# A nanobody against mouse Bspry

The target is mouse B box and SPRY domain-containing protein (Bspry): SPLLTQLWAASVLGSLSGVEEVLIDERTVSPLLHLSEDRRTLTFIAKKSKVCSDEPERFDHWPNALAATAFQTGLHAWIVNVKHSCAYKVGVASDQLPRKGSGNDCRLGHNAFSWVFSRYDQEFCFSHNGYHEPLPLLRCPAQLGMLLDLQAGELVFYEPASGTVLHIHRASFPQVLFPVFAVADQLISIVRGPLAT

The starting nanobody is: EVQLVESGGGVVQPGGSLRLSCAASGFTFSSYAMYWYRQAAGIERELIASIYSGGSTNYVDSVKGRFTISRDNSENTMYLQMNSLRAEDTGLYYCASRSIYEGWTTEYDFDYWGQGTLVTVSS

A model of the two together, with the target as the first chain:
């Protein structure tokens, strides 16, 4: 909607709470992923890493990771550079998302605890609770922006360079949501926010 | 039984070209993403190129514009055309078929690797 686009623009100007640095929680990172020292880049690796500690929070099958910061109220925005990957998911997940096992309850978009924009090959999709909505994009975005309005119950995916809204999902979200990520080809990187330096 | 067999490696001068092949058997090749990795001495394997059944390709920046990945599903073979080779391209080149994640409706888990073919770029 035009109102949400206007709120997005205000958030870019730094006047809204929730424009913030998003960093990956190392304790959650799947052994199929390498996390960079600055905690922003997830790289899909050849073999499950043997150096990963066994954490209750760690995903052990799907190549997932969570951000360290949870969102509970307000407006939040973050951007992911996706230009290097043909296989990824980005979005939000509840703190109740299971971490262990190969079932759909840990597979992003296939359960009630995760809401993701996904790419695989040339296909794009928004997925939640096993419902997959194809998104007929004409070209592959290099960056994906997310705007989460917990008061309004809206999750917006957009292209930062153009301001184009790619998808809006409206729902009653649980009170605690984390940015969530998956990558199965090359890498994805969280873009530094305007206030991170 | 799944087999991936690389060939086409050799010694080449800087600026030269090589074409690597990966012959696949034991699975439905046309349905799977295929990958080239390389490993230089003392360094972990790195993913350098990928090709998906629907036509998407992806490359690490260091080879983009110089290397071309392709596949021939009728011959169950993947290729890597390497042009403008540099000394830093020296290493063992592996093909792989990894299916840790697939489209929205199918889930499976396998991880197959070839034995590697050596590429040496030296003057």
């Amino acid at each position: 909607s035009p109102l949400l686009t206007q709120l997005w623009a205000a958030s870019v100007l730094g006047s809204l709470s929730g424009v913030e640095e998003v960093l990956i929680d190392e304790r959650t990172v799947s052994p199929l992923l390498h996390l960079s020292e600055d905690r922003r880049t997830l790289t899909f690796i050849a073999k499950k890493s043997k150096v990963c500690s066994d954490e209750p929070e760690r995903f052990d099958h799907w190549p997932n990771a969570l951000a360290a910061t949870a969102f509970q109220t307000g407006l939040h925005a973050w951007i992911v550079n996706v230009k290097h990957s043909c296989a990824y998911k980005v979005g939000v997940a509840s703190d109740q998302l299971p971490r262990k096992g190969s079932g759909n309850d840990c597979r992003l978009g296939h359960n009630a605890f995760s809401w993701v924009f996904s790419r695989y090959d040339q296909e794009f999709c928004f997925s939640h609770n096993g419902y997959h909505e194809p998104l007929p994009l004409l070209r592959c975005p290099a960056q994906l922006g997310m705007l989460l309005d917990l008061q309004a119950g809206e999750l917006v995916f957009y292209e930062p360079a153009s301001g184009t809204v790619l998808h809006i999902h409206r729902a009653s979200f649980p009170q605690v949501l984390f940015p969530v990520f998956a990558v199965a080809d090359q890498l994805i990187s969280i873009v530094r926010g305007p206030l991170a330096t | 039984e799944v087999q991936l067999v690389e060939s086409g490696g050799g010694v080449v001068q800087p600026g030269g070209s090589l074409r690597l092949s990966c012959a696949a058997s034991g699975f439905t090749f046309s349905s799977y993403a295929m990958y080239w990795y390389r490993q230089a001495a003392g360094i972990e394997r790195e993913l350098i190129a990928s090709i998906y059944s629907g036509g998407s390709t992806n490359y690490v920046d260091s080879v983009k514009g110089r290397f071309t990945i392709s596949r021939d599903n009728s011959e169950n073979t993947m290729y890597l055309q390497m042009n403008s080779l540099r000394a830093e391209d020296t290493g063992l080149y592996y093909c792989a078929s990894r299916s840790i994640y697939e489209g929205w409706t199918t889930e499976y888990d396998f991880d197959y690797w070839g034995q590697g073919t050596l590429v040496t770029v030296s003057s």

Numbering runs sequentially along each chain, not by an antibody scheme. The site spans strands and loops, with polar patches around target Asp121, Asp185, Lys89 and Arg107, and nonpolar surface at Phe44, Tyr120 and Ala184. The nanobody's CDR2 hydrogen-bonds to both aspartates, while CDR3 reaches target Arg107, Tyr120 and Ala184.

All structures and binding effects here are computed, not measured. Each mutant derives from and is compared with the reference, the best design so far.

## 1. p.Thr57Phe/p.Thr106Tyr

In CDR2, Thr57 grazes target Cys86; in CDR3, the Thr106 backbone hydrogen-bonds to target Arg107. For predicted binding, the pair is inconsequential and is dropped. The pose shifts and Tyr106 rests against target Tyr120, while Phe57 remains peripheral. Hydrogen bonds gained and lost elsewhere may cancel out.

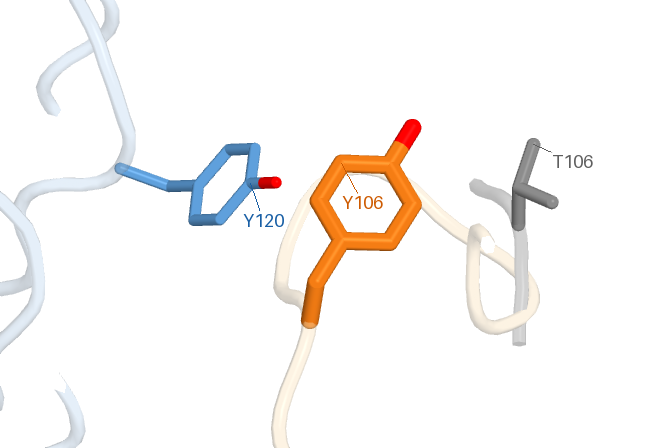
p.Thr106Tyr, with the old side chain in gray, the new in orange and target Tyr120 in blue. Only one of the repeated predictions is pictured each time, with dashes for its possible hydrogen bonds; the text follows the consensus of the predictions, so the two can differ.

## 2. p.Ser99Asp/p.Tyr101Pro

In CDR3, Ser99 has no stable contact, and Tyr101 lies against target Ala184. This mutant is expected to gain slightly in affinity and becomes the reference. Asp99 also lacks a partner, and Pro101 only brushes target Arg107 and Tyr120. The benefit may be indirect, as a shifted pose brings binder Trp104 against target Pro63 and Ala182.

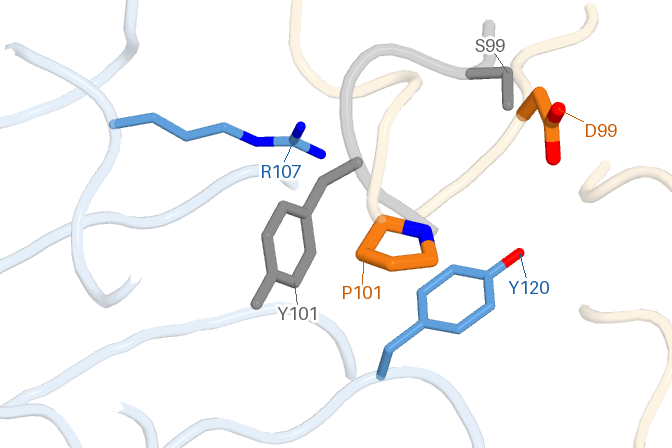
p.Ser99Asp/p.Tyr101Pro with target Arg107 and Tyr120.

## 3. p.Ile100Trp

Ile100 of CDR3 leans on target Tyr120. Modelled binding is about as strong as in the reference, which stays. Tryptophan also reaches target Ala184, but losses at binder Ser56 and Thr105 may offset this.

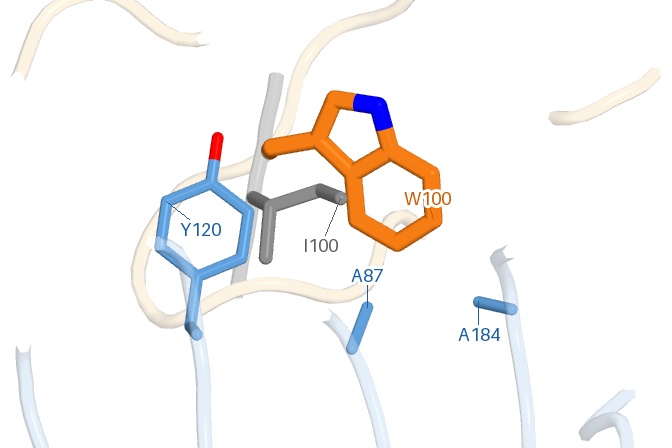
p.Ile100Trp with target Ala87, Tyr120 and Ala184.

## 4. p.Arg98Tyr/p.Pro101Tyr

Arg98 of CDR3 sits against target Phe44, and Pro101 skims target Arg107 and Tyr120. The prediction is improved binding, and both substitutions are kept. Tyr98 only grazes Phe44, as Tyr101 does Arg107, so the contacts leave the gain unexplained.

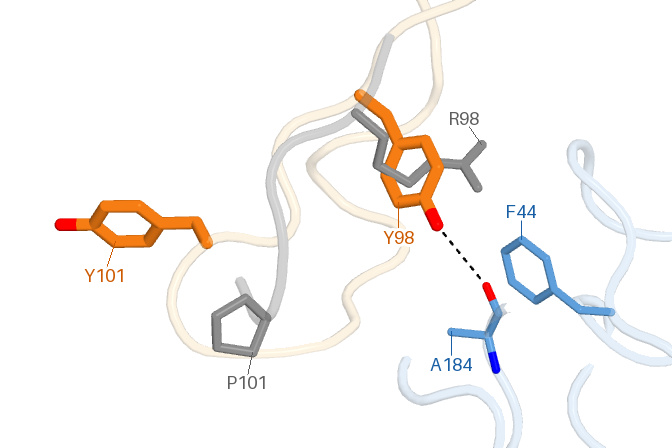
p.Arg98Tyr/p.Pro101Tyr with target Phe44 and Ala184.

## 5. p.Tyr98Arg/p.Ile100Met

Tyr98 lightly touches target Phe44, and Ile100 rests on target Tyr120. For computed binding, the pair is very harmful and is discarded. Met100 retains Tyr120 and Arg98 hydrogen-bonds to the target Ala46 backbone, but binder framework Leu47 loses its hydrogen bond to target Gln186. A charge near nonpolar surface may be costly, though neither substitution is tested alone.

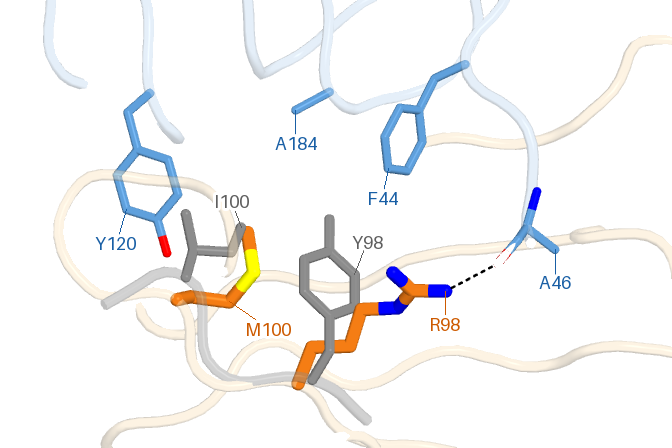
p.Tyr98Arg/p.Ile100Met with target Phe44, Ala46, Tyr120 and Ala184.

## 6. p.Thr105Lys

Thr105 of CDR3 contacts target Trp62. The mutant is predicted to roughly keep the reference's affinity and is not adopted. In a shifted pose, Lys105 bonds to target Arg107 through its backbone, so its positive charge apparently finds no partner.

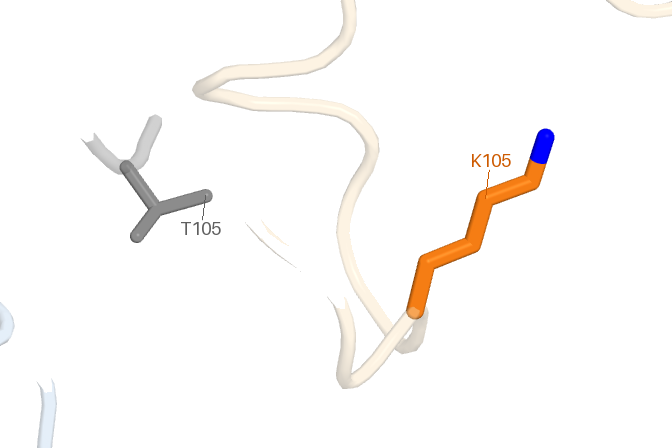
p.Thr105Lys, with no target residue near enough to draw.

## 7. p.Tyr98Arg/p.Ile100Phe

Tyr98 and Ile100 again start beside target Phe44 and Tyr120, respectively. Modelled binding is far weaker than in the reference, which stands. Arg98 meets Phe44, Phe100 moves to target Trp62 and Pro63, and binder Leu47 again loses its hydrogen bond. The parallel with mutant 5 casts suspicion on Arg98, but both mutants also remove Ile100.

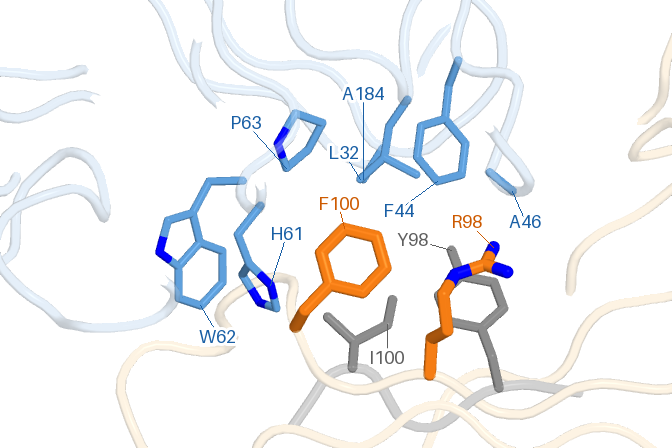
p.Tyr98Arg/p.Ile100Phe with target residues including Phe44, Trp62 and Pro63.

## 8. p.Tyr32Asn/p.Thr105Asp/p.Thr106Trp

Tyr32 of CDR1 has no lasting contact. Thr105 touches target Trp62, while Thr106 meets target Leu32 and hydrogen-bonds to target His61. The computed verdict is improved binding, and all three substitutions carry forward.

The pose shifts. Asp105 forms salt bridges with target Lys89 and Arg107 and a hydrogen bond with target His110. Trp106 nestles among target Ala87, Tyr88, Lys89, Tyr120, Ala182 and Ala184, its backbone bonding to Arg107. Asn32 remains unengaged. Charge pairing and burial of the large ring plausibly both help, but their shares cannot be separated.

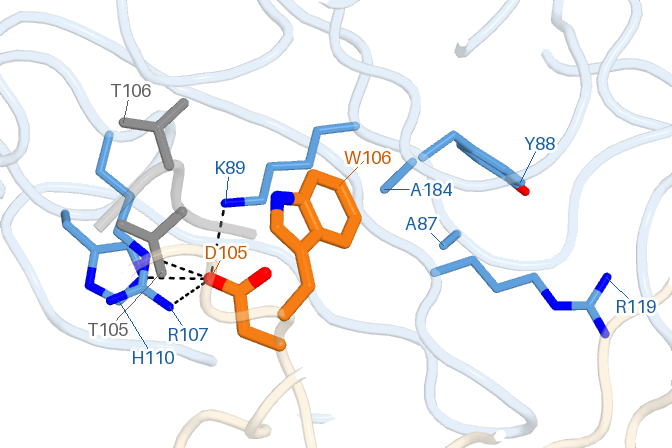
p.Thr105Asp/p.Thr106Trp with target residues including Tyr88, Lys89, Arg107 and His110.

## 9. p.Glu107Thr

Glu107 of CDR3 forms a salt bridge with target Arg107. For predicted binding, its replacement matters little and is not kept. Thr107 merely brushes target His61, Trp62 and Arg107. The bridge seems dispensable, perhaps because binder Asp105 already pairs with that arginine.

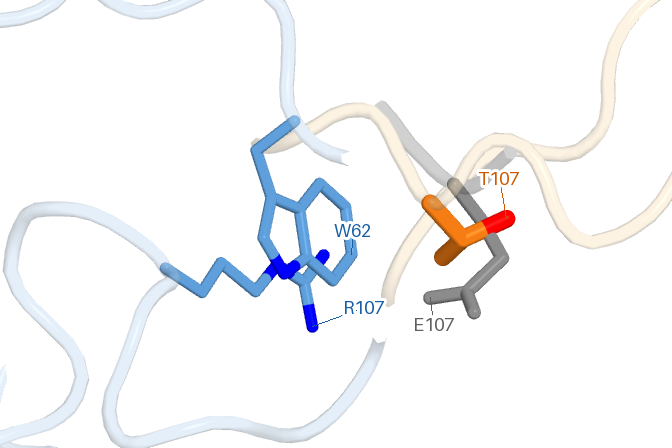
p.Glu107Thr with target Trp62 and Arg107.

## 10. p.Tyr98Arg/p.Trp104His/p.Glu107Thr

Within CDR3, Tyr98 now presses on target Phe44, Trp104 covers target His110, Cys125 and His132, and Glu107 pairs with target Arg107. The mutant is expected to retain similar affinity, leaving the reference unchanged. Arg98 hydrogen-bonds to the target Ala184 backbone and His104 to target Glu123, while Thr107 meets target Trp62. New polar bonds may compensate for lost packing; Arg98 appears tolerable in this setting.

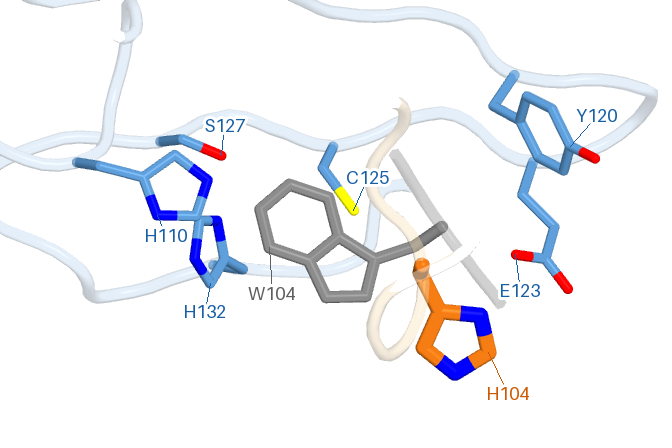
p.Trp104His with target residues including His110, Glu123, Cys125 and His132.

## 11. p.Tyr98Arg/p.Asp99Ile

Tyr98 lies against target Phe44, while Asp99 has no regular partner. Computed binding is weaker than in the reference, and the pair is rejected. Arg98 only skims target Tyr120 and Ala184, Ile99 stays unengaged, and binder Tyr101 and Trp104 leave target His110. Either substitution could be unsettling the loop.

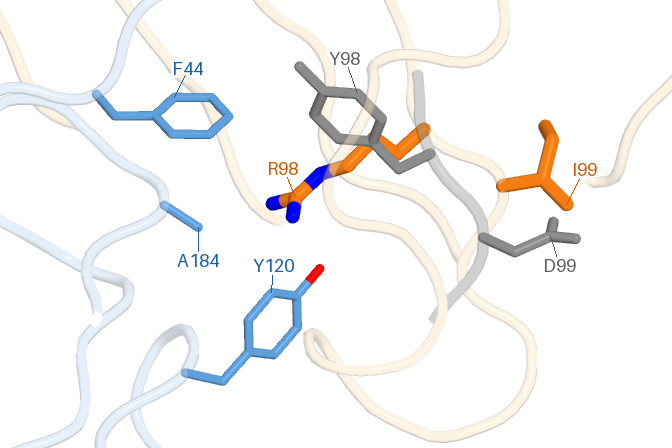
p.Tyr98Arg/p.Asp99Ile with target Phe44, Tyr120 and Ala184.

## 12. p.Asp99Ile/p.Glu107Thr

Asp99 lacks a stable contact, whereas Glu107 bridges to target Arg107. The prediction is poorer binding, so the reference holds. Thr107 meets target Trp62, Ile99 finds no partner, and binder Tyr101 and Trp104 again leave target His110. Since p.Glu107Thr alone is neutral, Ile99 is the likelier cause, perhaps through altered loop shape.

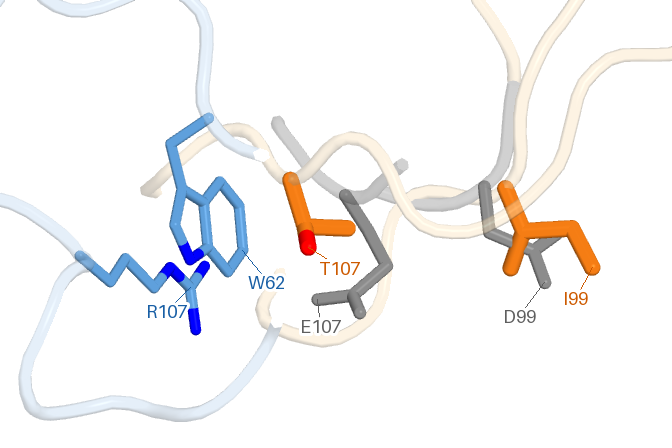
p.Asp99Ile/p.Glu107Thr with target Trp62 and Arg107.

## 13. p.Tyr98Met

Tyr98 rests on target Phe44. For modelled binding, the substitution is slightly beneficial and is retained. Met98 settles against target Ala184, whose backbone gains a hydrogen bond from CDR1 Tyr35. A flexible, uncharged chain may fit this nonpolar spot a little better than a ring.

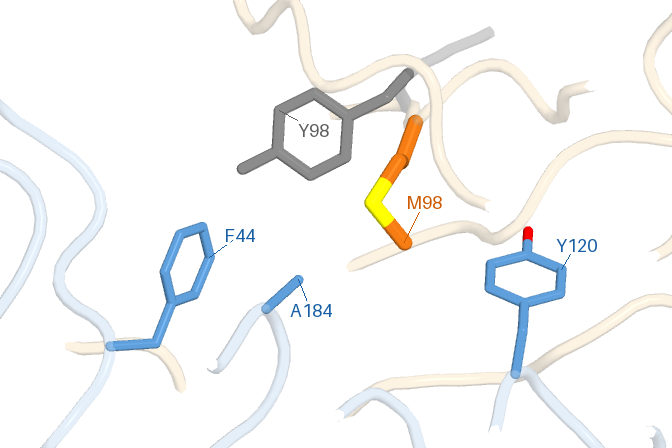
p.Tyr98Met with target Phe44, Tyr120 and Ala184.

## 14. p.Trp104Leu

Trp104 spans target His110, Cys125, Ser127 and His132. The mutant is predicted to lose affinity and is set aside. Leu104 contacts target Glu123, Cys125 and Pro134 but neither histidine, and binder Tyr35, Leu47 and Ser56 each lose a hydrogen bond. Given the tolerance of histidine in mutant 10, this surface may prefer an aromatic ring.

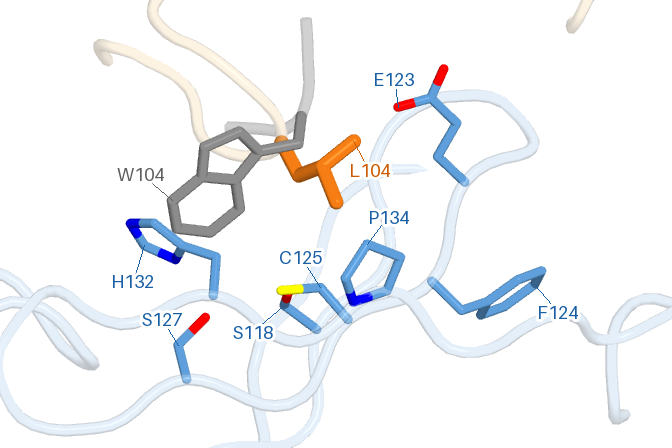
p.Trp104Leu with target residues including Glu123, Cys125, His132 and Pro134.

## The resulting design

The best design is mutant 13, predicted to bind far better than the start, with a confidently modelled interface: EVQLVESGGGVVQPGGSLRLSCAASGFTFSSNAMYWYRQAAGIERELIASIYSGGSTNYVDSVKGRFTISRDNSENTMYLQMNSLRAEDTGLYYCASMDIYEGWDWEYDFDYWGQGTLVTVSS

Its net changes are p.Tyr32Asn/p.Arg98Met/p.Ser99Asp/p.Thr105Asp/p.Thr106Trp.

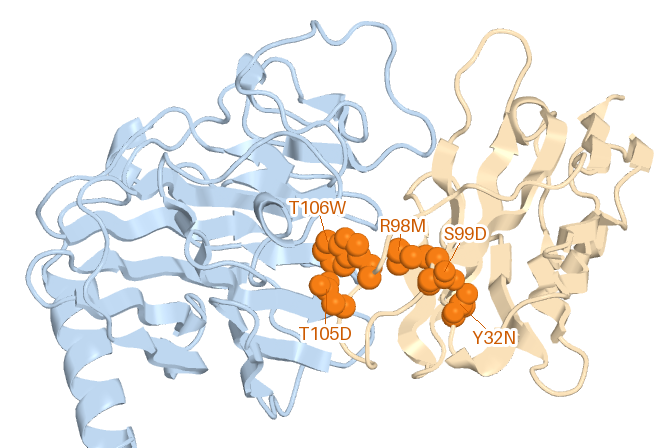
The final complex, with the target pale blue, the binder pale orange and side chains differing from the start as orange spheres.

## What Bspry wants from a binder

The favored models retain a polar CDR2, in which Ser50, Tyr52, Gly54, Ser56 and Asn58 hydrogen-bond to target Asp121 or Asp185, although no mutant tests these positions.

In CDR3, the predictions favor an acid at 105, facing target Lys89 and Arg107, together with tryptophan at 106 among target Tyr88, Tyr120 and Ala184. They also favor an aromatic at 104, an uncharged residue such as methionine at 98, a hydrophobic residue at 100 against target Tyr120, and aspartate at 99 despite its lack of contacts. The binder's charge at 107 appears optional. They argue against leucine at 104, probably isoleucine at 99 and, in most combinations tried, arginine at 98.